# Tuning a nanobody against peroxiredoxin sll1621

The starting design is a nanobody modelled against peroxiredoxin sll1621 from Synechocystis sp., with CDR2 resting mainly on a helix and CDR3 across neighbouring loops.

Target sequence: MTPERVPSVVFKTRVRDESVPGPNPYRWEDKTTEQIFGGKKVVLFSLPGAFTPTCSSNHLPRYEQLFEEFQALGVDDIICLSVNDAFVMFQWGKQIGADKVKLLPDGNGEFTRKMGMLVEKSNLGFGMRSWRYSMFVNDGKIEKMFIEPEFGDNCPVDPFECSDADTMLAYLKGAEAPGVSEPVKAFVG

Starting nanobody: QVQLVESGGGLVQPGGSLRLSCAASGFTFSKYRMTWVRQAPGKGPEWIADIVFNLPIYRDDSTKGRFTISRDNAKNTLYLQMTSLKPEDTALYYCTARSVEYEPGEKPLSYRGPGTQVTVSS

Modelled complex:
Amino acid sequence: MTPERVPSVVFKTRVRDESVPGPNPYRWEDKTTEQIFGGKKVVLFSLPGAFTPTCSSNHLPRYEQLFEEFQALGVDDIICLSVNDAFVMFQWGKQIGADKVKLLPDGNGEFTRKMGMLVEKSNLGFGMRSWRYSMFVNDGKIEKMFIEPEFGDNCPVDPFECSDADTMLAYLKGAEAPGVSEPVKAFVG
Amino acid sequence: QVQLVESGGGLVQPGGSLRLSCAASGFTFSKYRMTWVRQAPGKGPEWIADIVFNLPIYRDDSTKGRFTISRDNAKNTLYLQMTSLKPEDTALYYCTARSVEYEPGEKPLSYRGPGTQVTVSS
């Protein structure tokens, strides 16, 4: 069920541009899948929505906290994707203080739909949103995906078992140096 | 049949050390998040540490630096090395196993052992 490659889409984003007059020096910029993923090692995680409790208190902040650990393993970018528009994602990033993780608005839900991760959340009044998942993408090839259990429309719970930053980091560390854990490293504290 | 069986508990004096083991069978051990949890009578569970693949994650400030989680995937065994034990460490210690890989629509897969008692008393 996991696609081999990230789908080709165009994301509607806003970027800072000092040539734009006035107090809001930002403009619309289309970004393609190739621009985001091409030639890069990317960790992407997706979640049901900006400003929501689990997303704001745990999922995004932990990836932000561990950013340098991921960089040390050769990850070029960490991307948080949500079915929210660029204005919502920008304000959420400011509230969280997310400087290192890139927030990617999938406001039309096209990337999420083509990933097979678009679900109805009308039970919460959210409309169509992303299921919670994470993946490691190497030059557009999806090498690992952690999809939360109980996938489906209007799921009455919000599972958070495997798409967290610690699981992804542990996966990537195992891909470089498999074997038994290092208890001496863990004893620092 | 999934089994988790803890051992290594017992009575120990303050300042002492113990090594707990959790022997696992019936699942692909290396692919599960393993956790040590403790629970004293009349108190809620305290999550001490996880180990996901080979990465330890410590969750409890009161045991951090004194307790070390590790695993031996060849022996399907999880460990908790405890040092500088205190009376407040007295509890039932048990391990849990939670899957980190799911097919769409699968329910969470979670298992728990019966635990091993640790009593720290002079």

Numbering runs sequentially along each chain, without an antibody scheme. Binder Val52, Phe53 and Leu55 surround target Ala170, while binder Arg33, Arg98 and Glu101 form salt bridges with target Asp164, Glu161 and Lys144, respectively.

Every structure here, and every gain, loss or tie, is computed rather than measured. Each round makes substitutions in the template, the best binder so far.

## The CDR2 and CDR3 surfaces

Problem 1. Binder Tyr58 contacts target Ala186, and Lys107 grazes target Pro149 and Glu150. Compare Tyr58Phe + Lys107His with the template: which is predicted to bind more tightly?

Solution. The template, by far. The variant has no reliable pose, so contacts cannot show which substitution hurts.

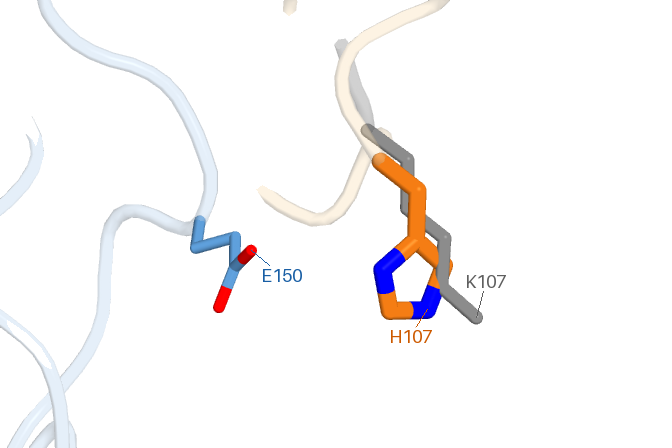
Lys107His beside target Glu150, with the old side chain gray, the new one orange and target residues blue. Only one of the repeated predictions is pictured each time, with dashes for its possible hydrogen bonds; some don't hold up in repeat predictions, and the text doesn't count them.

Problem 2. Binder Leu55 rests on target Leu169 and Ala170, and Val100 on target Thr167. Could Leu55Phe + Val100Glu cost the binder some predicted grip?

Solution. Yes, the modelled grip loosens greatly, and placement becomes uncertain. Crowding by the ring or burial of the acid could be responsible.

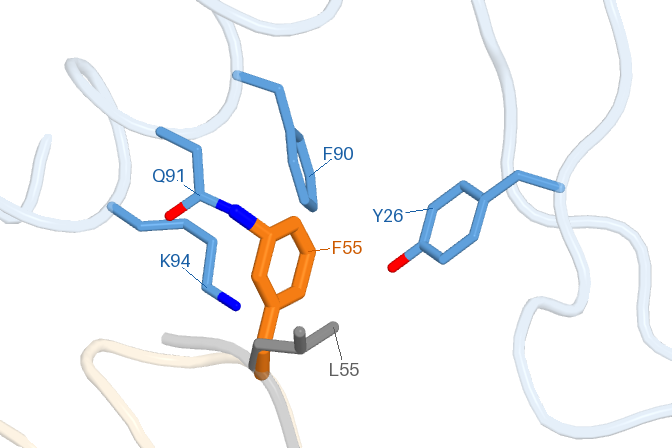
Leu55Phe with target Tyr26, Phe90, Gln91 and Lys94, the old binder overlaid on the new pose.

## CDR3 against the target loops

Problem 3. Binder Val100 touches target Thr167, while Tyr102 lies against target Pro149, Glu161 and Cys162. True or false: Val100Leu + Tyr102Met would outperform the template in predicted binding.

Solution. False, it falls far behind, with no dependable pose. Losing the flat aromatic ring may matter, though neither substitution is tested alone.

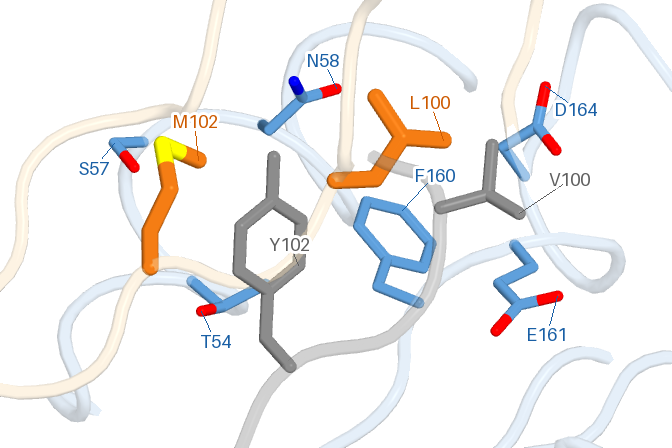
Val100Leu + Tyr102Met with target Thr54, Phe160, Glu161 and Asp164, the old binder overlaid on the new pose.

Problem 4. Binder Pro104 touches target Met1. Which is expected to bind more tightly, Pro104Leu or the template?

Solution. The variant, which becomes the template. The pose shifts, and leucine reaches target Ile147 and Phe151 as well as Met1. Its longer nonpolar side chain probably covers this hydrophobic patch better.

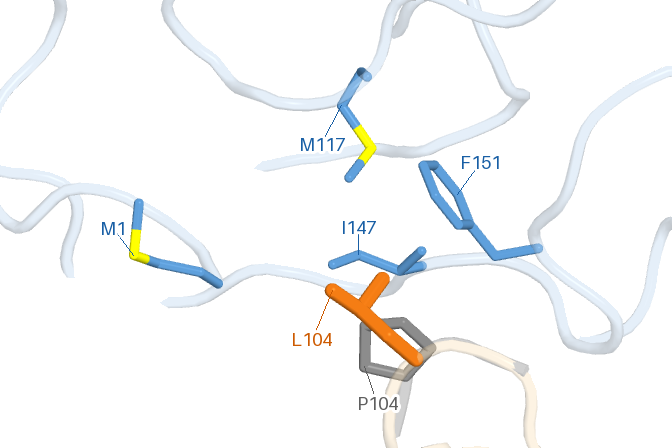
Pro104Leu among target Met1, Met117, Ile147 and Phe151.

Problem 5. Binder Tyr102 contacts target Pro149 and Cys162, and Glu106 shares a backbone-to-backbone hydrogen bond with target Glu150. Could Tyr102Leu + Glu106His weaken the computed hold?

Solution. Yes, severely, and no convincing pose emerges. Loss of the tyrosine ring is again a suspect, but the histidine could also contribute.

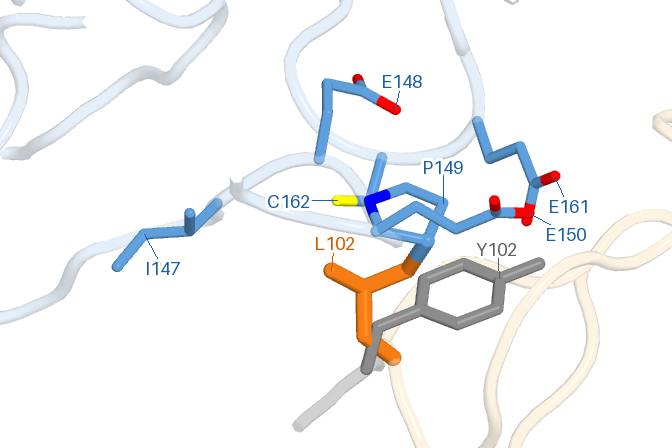
Tyr102Leu near target Pro149, Glu161 and Cys162.

Problem 6. Binder Val100 meets target Thr167, and Pro108 rests on target Pro149 and Glu150. True or false: Val100Ile + Pro108Ala would beat the template in modelled binding.

Solution. True, slightly, and both substitutions carry forward. In a shifted pose, Ile100 adds contact with target Cys162. Ala108 stays against target Pro149 and hydrogen-bonds through its backbone to target Glu150. Either the extra packing or the backbone NH, which proline lacks, may help.

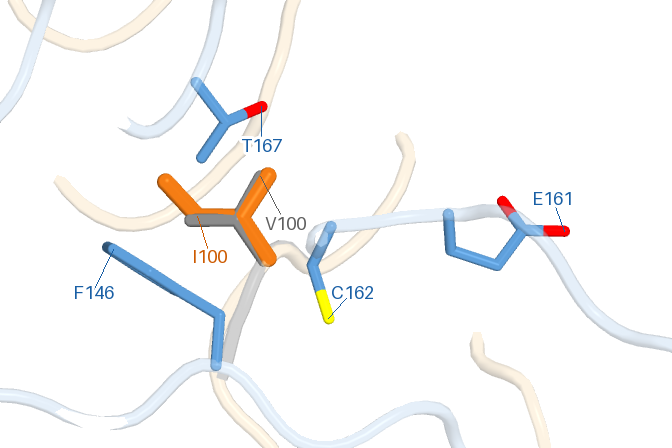
Val100Ile among target Phe146, Glu161, Cys162 and Thr167.

## Acidic residues and the hydrophobic patch

Problem 7. Binder Ile57 leans on target Asp166, and Glu106 bonds backbone to backbone with target Glu150. Compare Ile57Asn + Glu106Trp with the template: which has tighter predicted binding?

Solution. The template, by a wide margin. The variant cannot be placed reliably, leaving the cause unresolved.

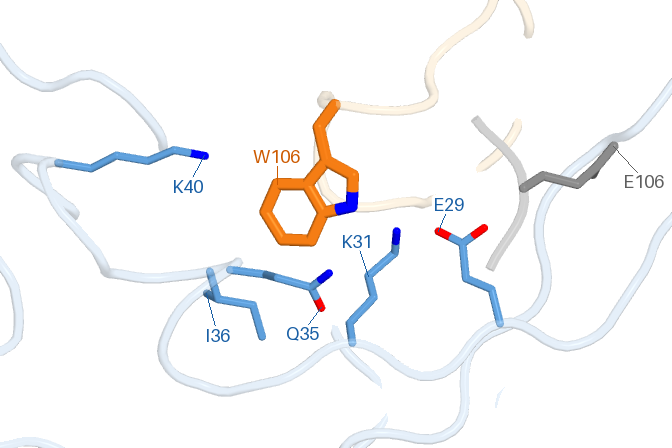
Glu106Trp with target Glu29, Lys31, Gln35 and Ile36, the old binder overlaid on the new pose.

Problem 8. Binder Arg98 forms a salt bridge with target Glu161. Could Arg98Tyr loosen the predicted grip?

Solution. Yes, drastically. This substitution alone leaves the pose uncertain, suggesting that the charge pair is an anchor that neutral tyrosine cannot replace.

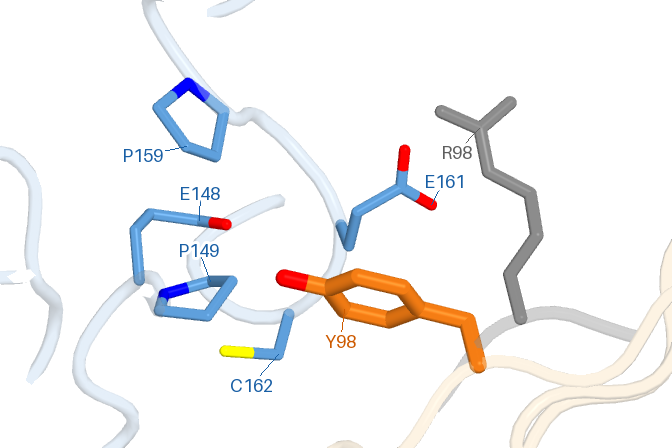
Arg98Tyr near target Glu148, Pro159 and Glu161.

Problem 9. Binder Ile100 contacts target Cys162 and Thr167, and Leu104 now rests on target Phe151. True or false: Ile100Val + Leu104Ile would outperform the template in computed binding.

Solution. False, they roughly tie, and the template stays. Val100 keeps both contacts, and Ile104 adds target Met117 and Ile147, while binder Leu55 loses target Leu169. Both positions seem to tolerate these similar side chains, although opposing effects could cancel.

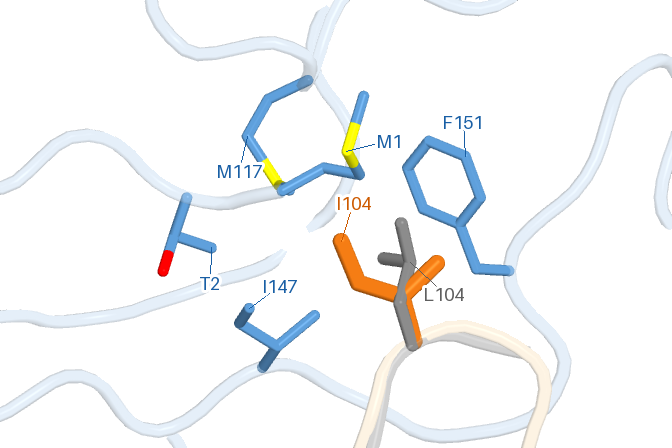
Leu104Ile among target Met1, Met117, Ile147 and Phe151.

## Around the target helix and tail

Problem 10. Binder Ile57 sits against target Asp166. Which is predicted to bind more tightly, Ile57Tyr or the template?

Solution. The template. Tyrosine hydrogen-bonds to the backbone of target Asp166 and reaches target Ala186 and Phe187. However, the pose shifts: as CDR2 gains contacts, binder Ile100 loses target Thr167 and binder Tyr102 loses target Cys162. Accommodating the ring may cost more valuable CDR3 packing.

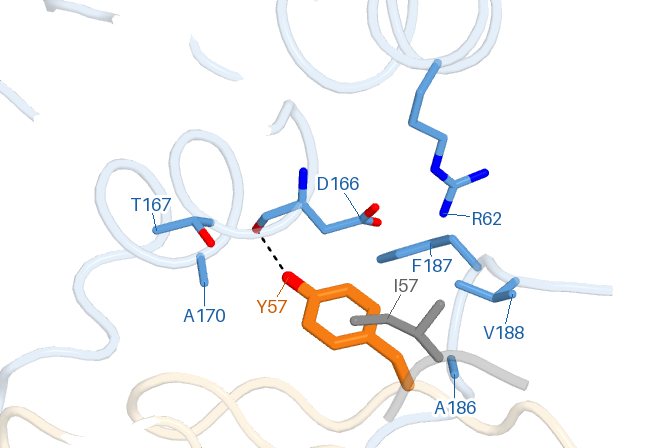
Ile57Tyr near target Arg62, Asp166, Ala186 and Phe187.

Problem 11. Binder Ile100 touches target Cys162 and Thr167, and Tyr102 touches target Pro149 and Cys162. Could Ile100Tyr + Tyr102Ile cost some modelled grip?

Solution. Yes, a great deal, and no trustworthy pose remains. The swap preserves composition, so where the ring sits probably matters.

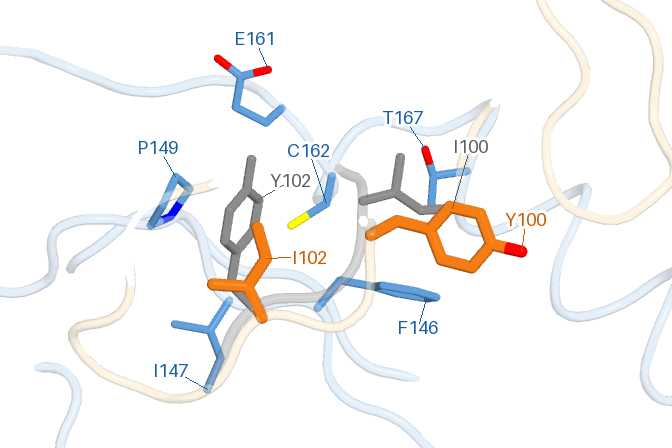
Ile100Tyr + Tyr102Ile near target Phe146, Pro149, Cys162 and Thr167.

Problem 12. Binder Pro56 brushes target Phe187, while Ala108 contacts target Pro149 and bonds through its backbone to target Glu150. True or false: Pro56Met + Ala108Arg would surpass the template in predicted binding.

Solution. False, they are about level, so neither substitution is kept. Met56 touches target Ala186 and forms a backbone hydrogen bond with target Phe187, and Arg108 adds a salt bridge to target Glu161. Packing lost elsewhere, at target Phe146, Leu169 and Cys162, may offset these gains.

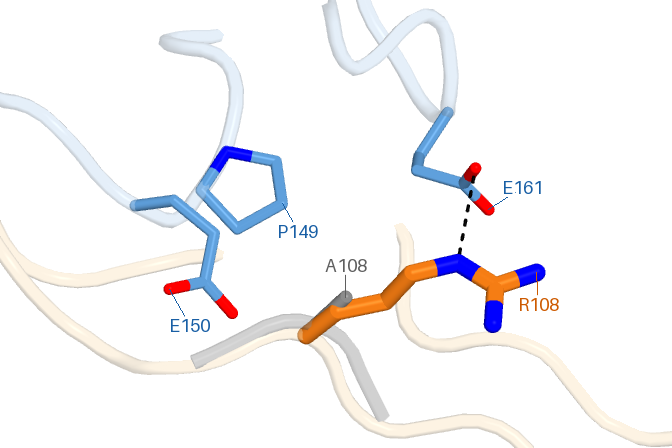
Ala108Arg beside target Pro149, Glu150 and Glu161.

## Charged and nonpolar contacts along CDR3

Problem 13. Binder Glu101 forms a salt bridge with target Lys144. Compare Glu101Asp with the template: which is expected to hold more tightly?

Solution. The template. The bridge survives, but binder Lys31 approaches the like-charged target Lys144, and binder Leu55 and Tyr102 lose some packing. The shorter acid may keep its partner at the expense of the surrounding fit.

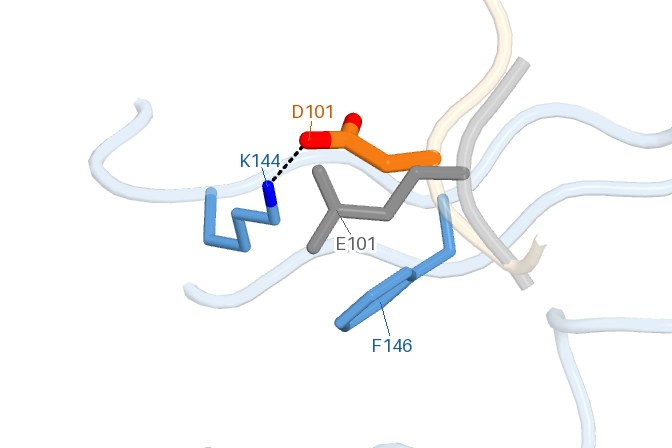
Glu101Asp beside target Lys144 and Phe146.

Problem 14. Binder Glu103 and Ser110 make no consistent contact with the target. Could Glu103Lys + Ser110Arg weaken the predicted grip?

Solution. No, the modelled grip tightens slightly, and this variant becomes the template. The pose shifts, Arg110 forms a salt bridge with target Glu161, and binder Phe53 loses target Phe146. The bridge plausibly helps, though Lys103, still without a steady partner, could also favor this acidic surface from a distance.

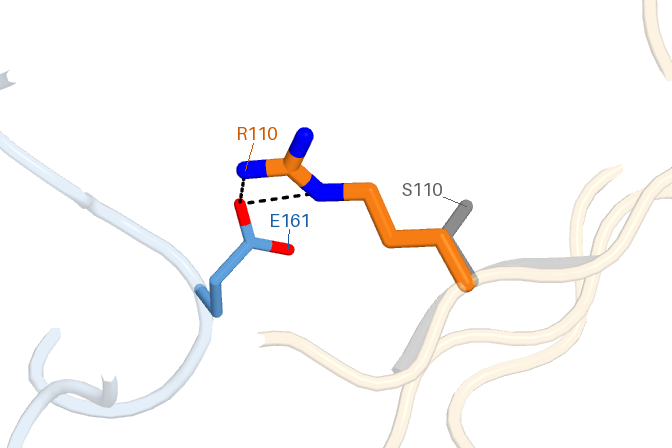
Ser110Arg beside target Glu161.

Problem 15. Binder Leu104 lies against target Phe151. True or false: Leu104Pro would outperform the template in computed binding.

Solution. False, it underperforms and is dropped. Proline makes no lasting contact, binder Lys107 loses its salt bridge to target Glu150, and Ala108 releases target Pro149 and Glu150. Leucine probably both covers the hydrophobic patch and helps seat the loop.

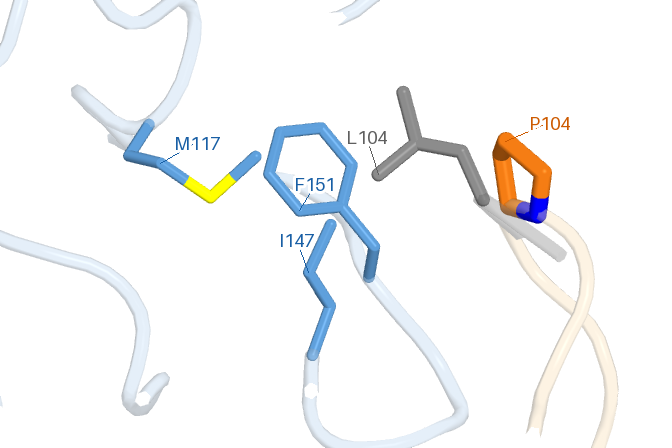
Leu104Pro near target Met117, Ile147 and Phe151.

## The interface as a whole

The best design comes from round 14 and carries Val100Ile + Glu103Lys + Pro104Leu + Pro108Ala + Ser110Arg. It ranks far above the start, with a confidently predicted interface.

Its sequence: QVQLVESGGGLVQPGGSLRLSCAASGFTFSKYRMTWVRQAPGKGPEWIADIVFNLPIYRDDSTKGRFTISRDNAKNTLYLQMTSLKPEDTALYYCTARSIEYKLGEKALRYRGPGTQVTVSS

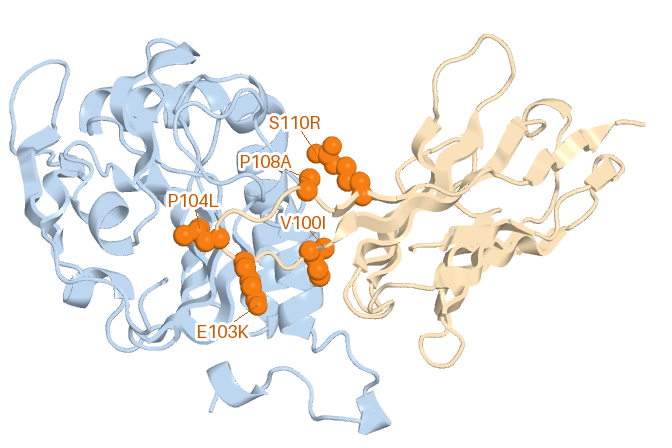
The whole final complex, with the target pale blue, the binder pale orange and side chains that differ from the start as orange spheres.

The predictions favor a binder with branched nonpolar side chains at position 100 (isoleucine or valine), against target Cys162 and Thr167, and at 104 (leucine or isoleucine), against target Phe151. Tyrosine appears preferred at 102, although it is only ever replaced alongside another substitution. In CDR2, nonpolar Val52, Phe53 and Leu55 cover the helix around target Ala170.

Around this packing, they favor complementary charges: binder Arg98 and possibly Arg110 for target Glu161, and the full reach of Glu101 for target Lys144. Binder Arg33 and Arg59, both untested, pair with target Asp164 and Asp166, while the binder backbone at 106 and 108 bonds to target Glu150.

The predictions disfavor tyrosine at binder positions 57 and 98, aspartate at 101 and proline at 104. They also give no advantage to variants that gain CDR2 contacts with the target's tail while giving up CDR3 packing.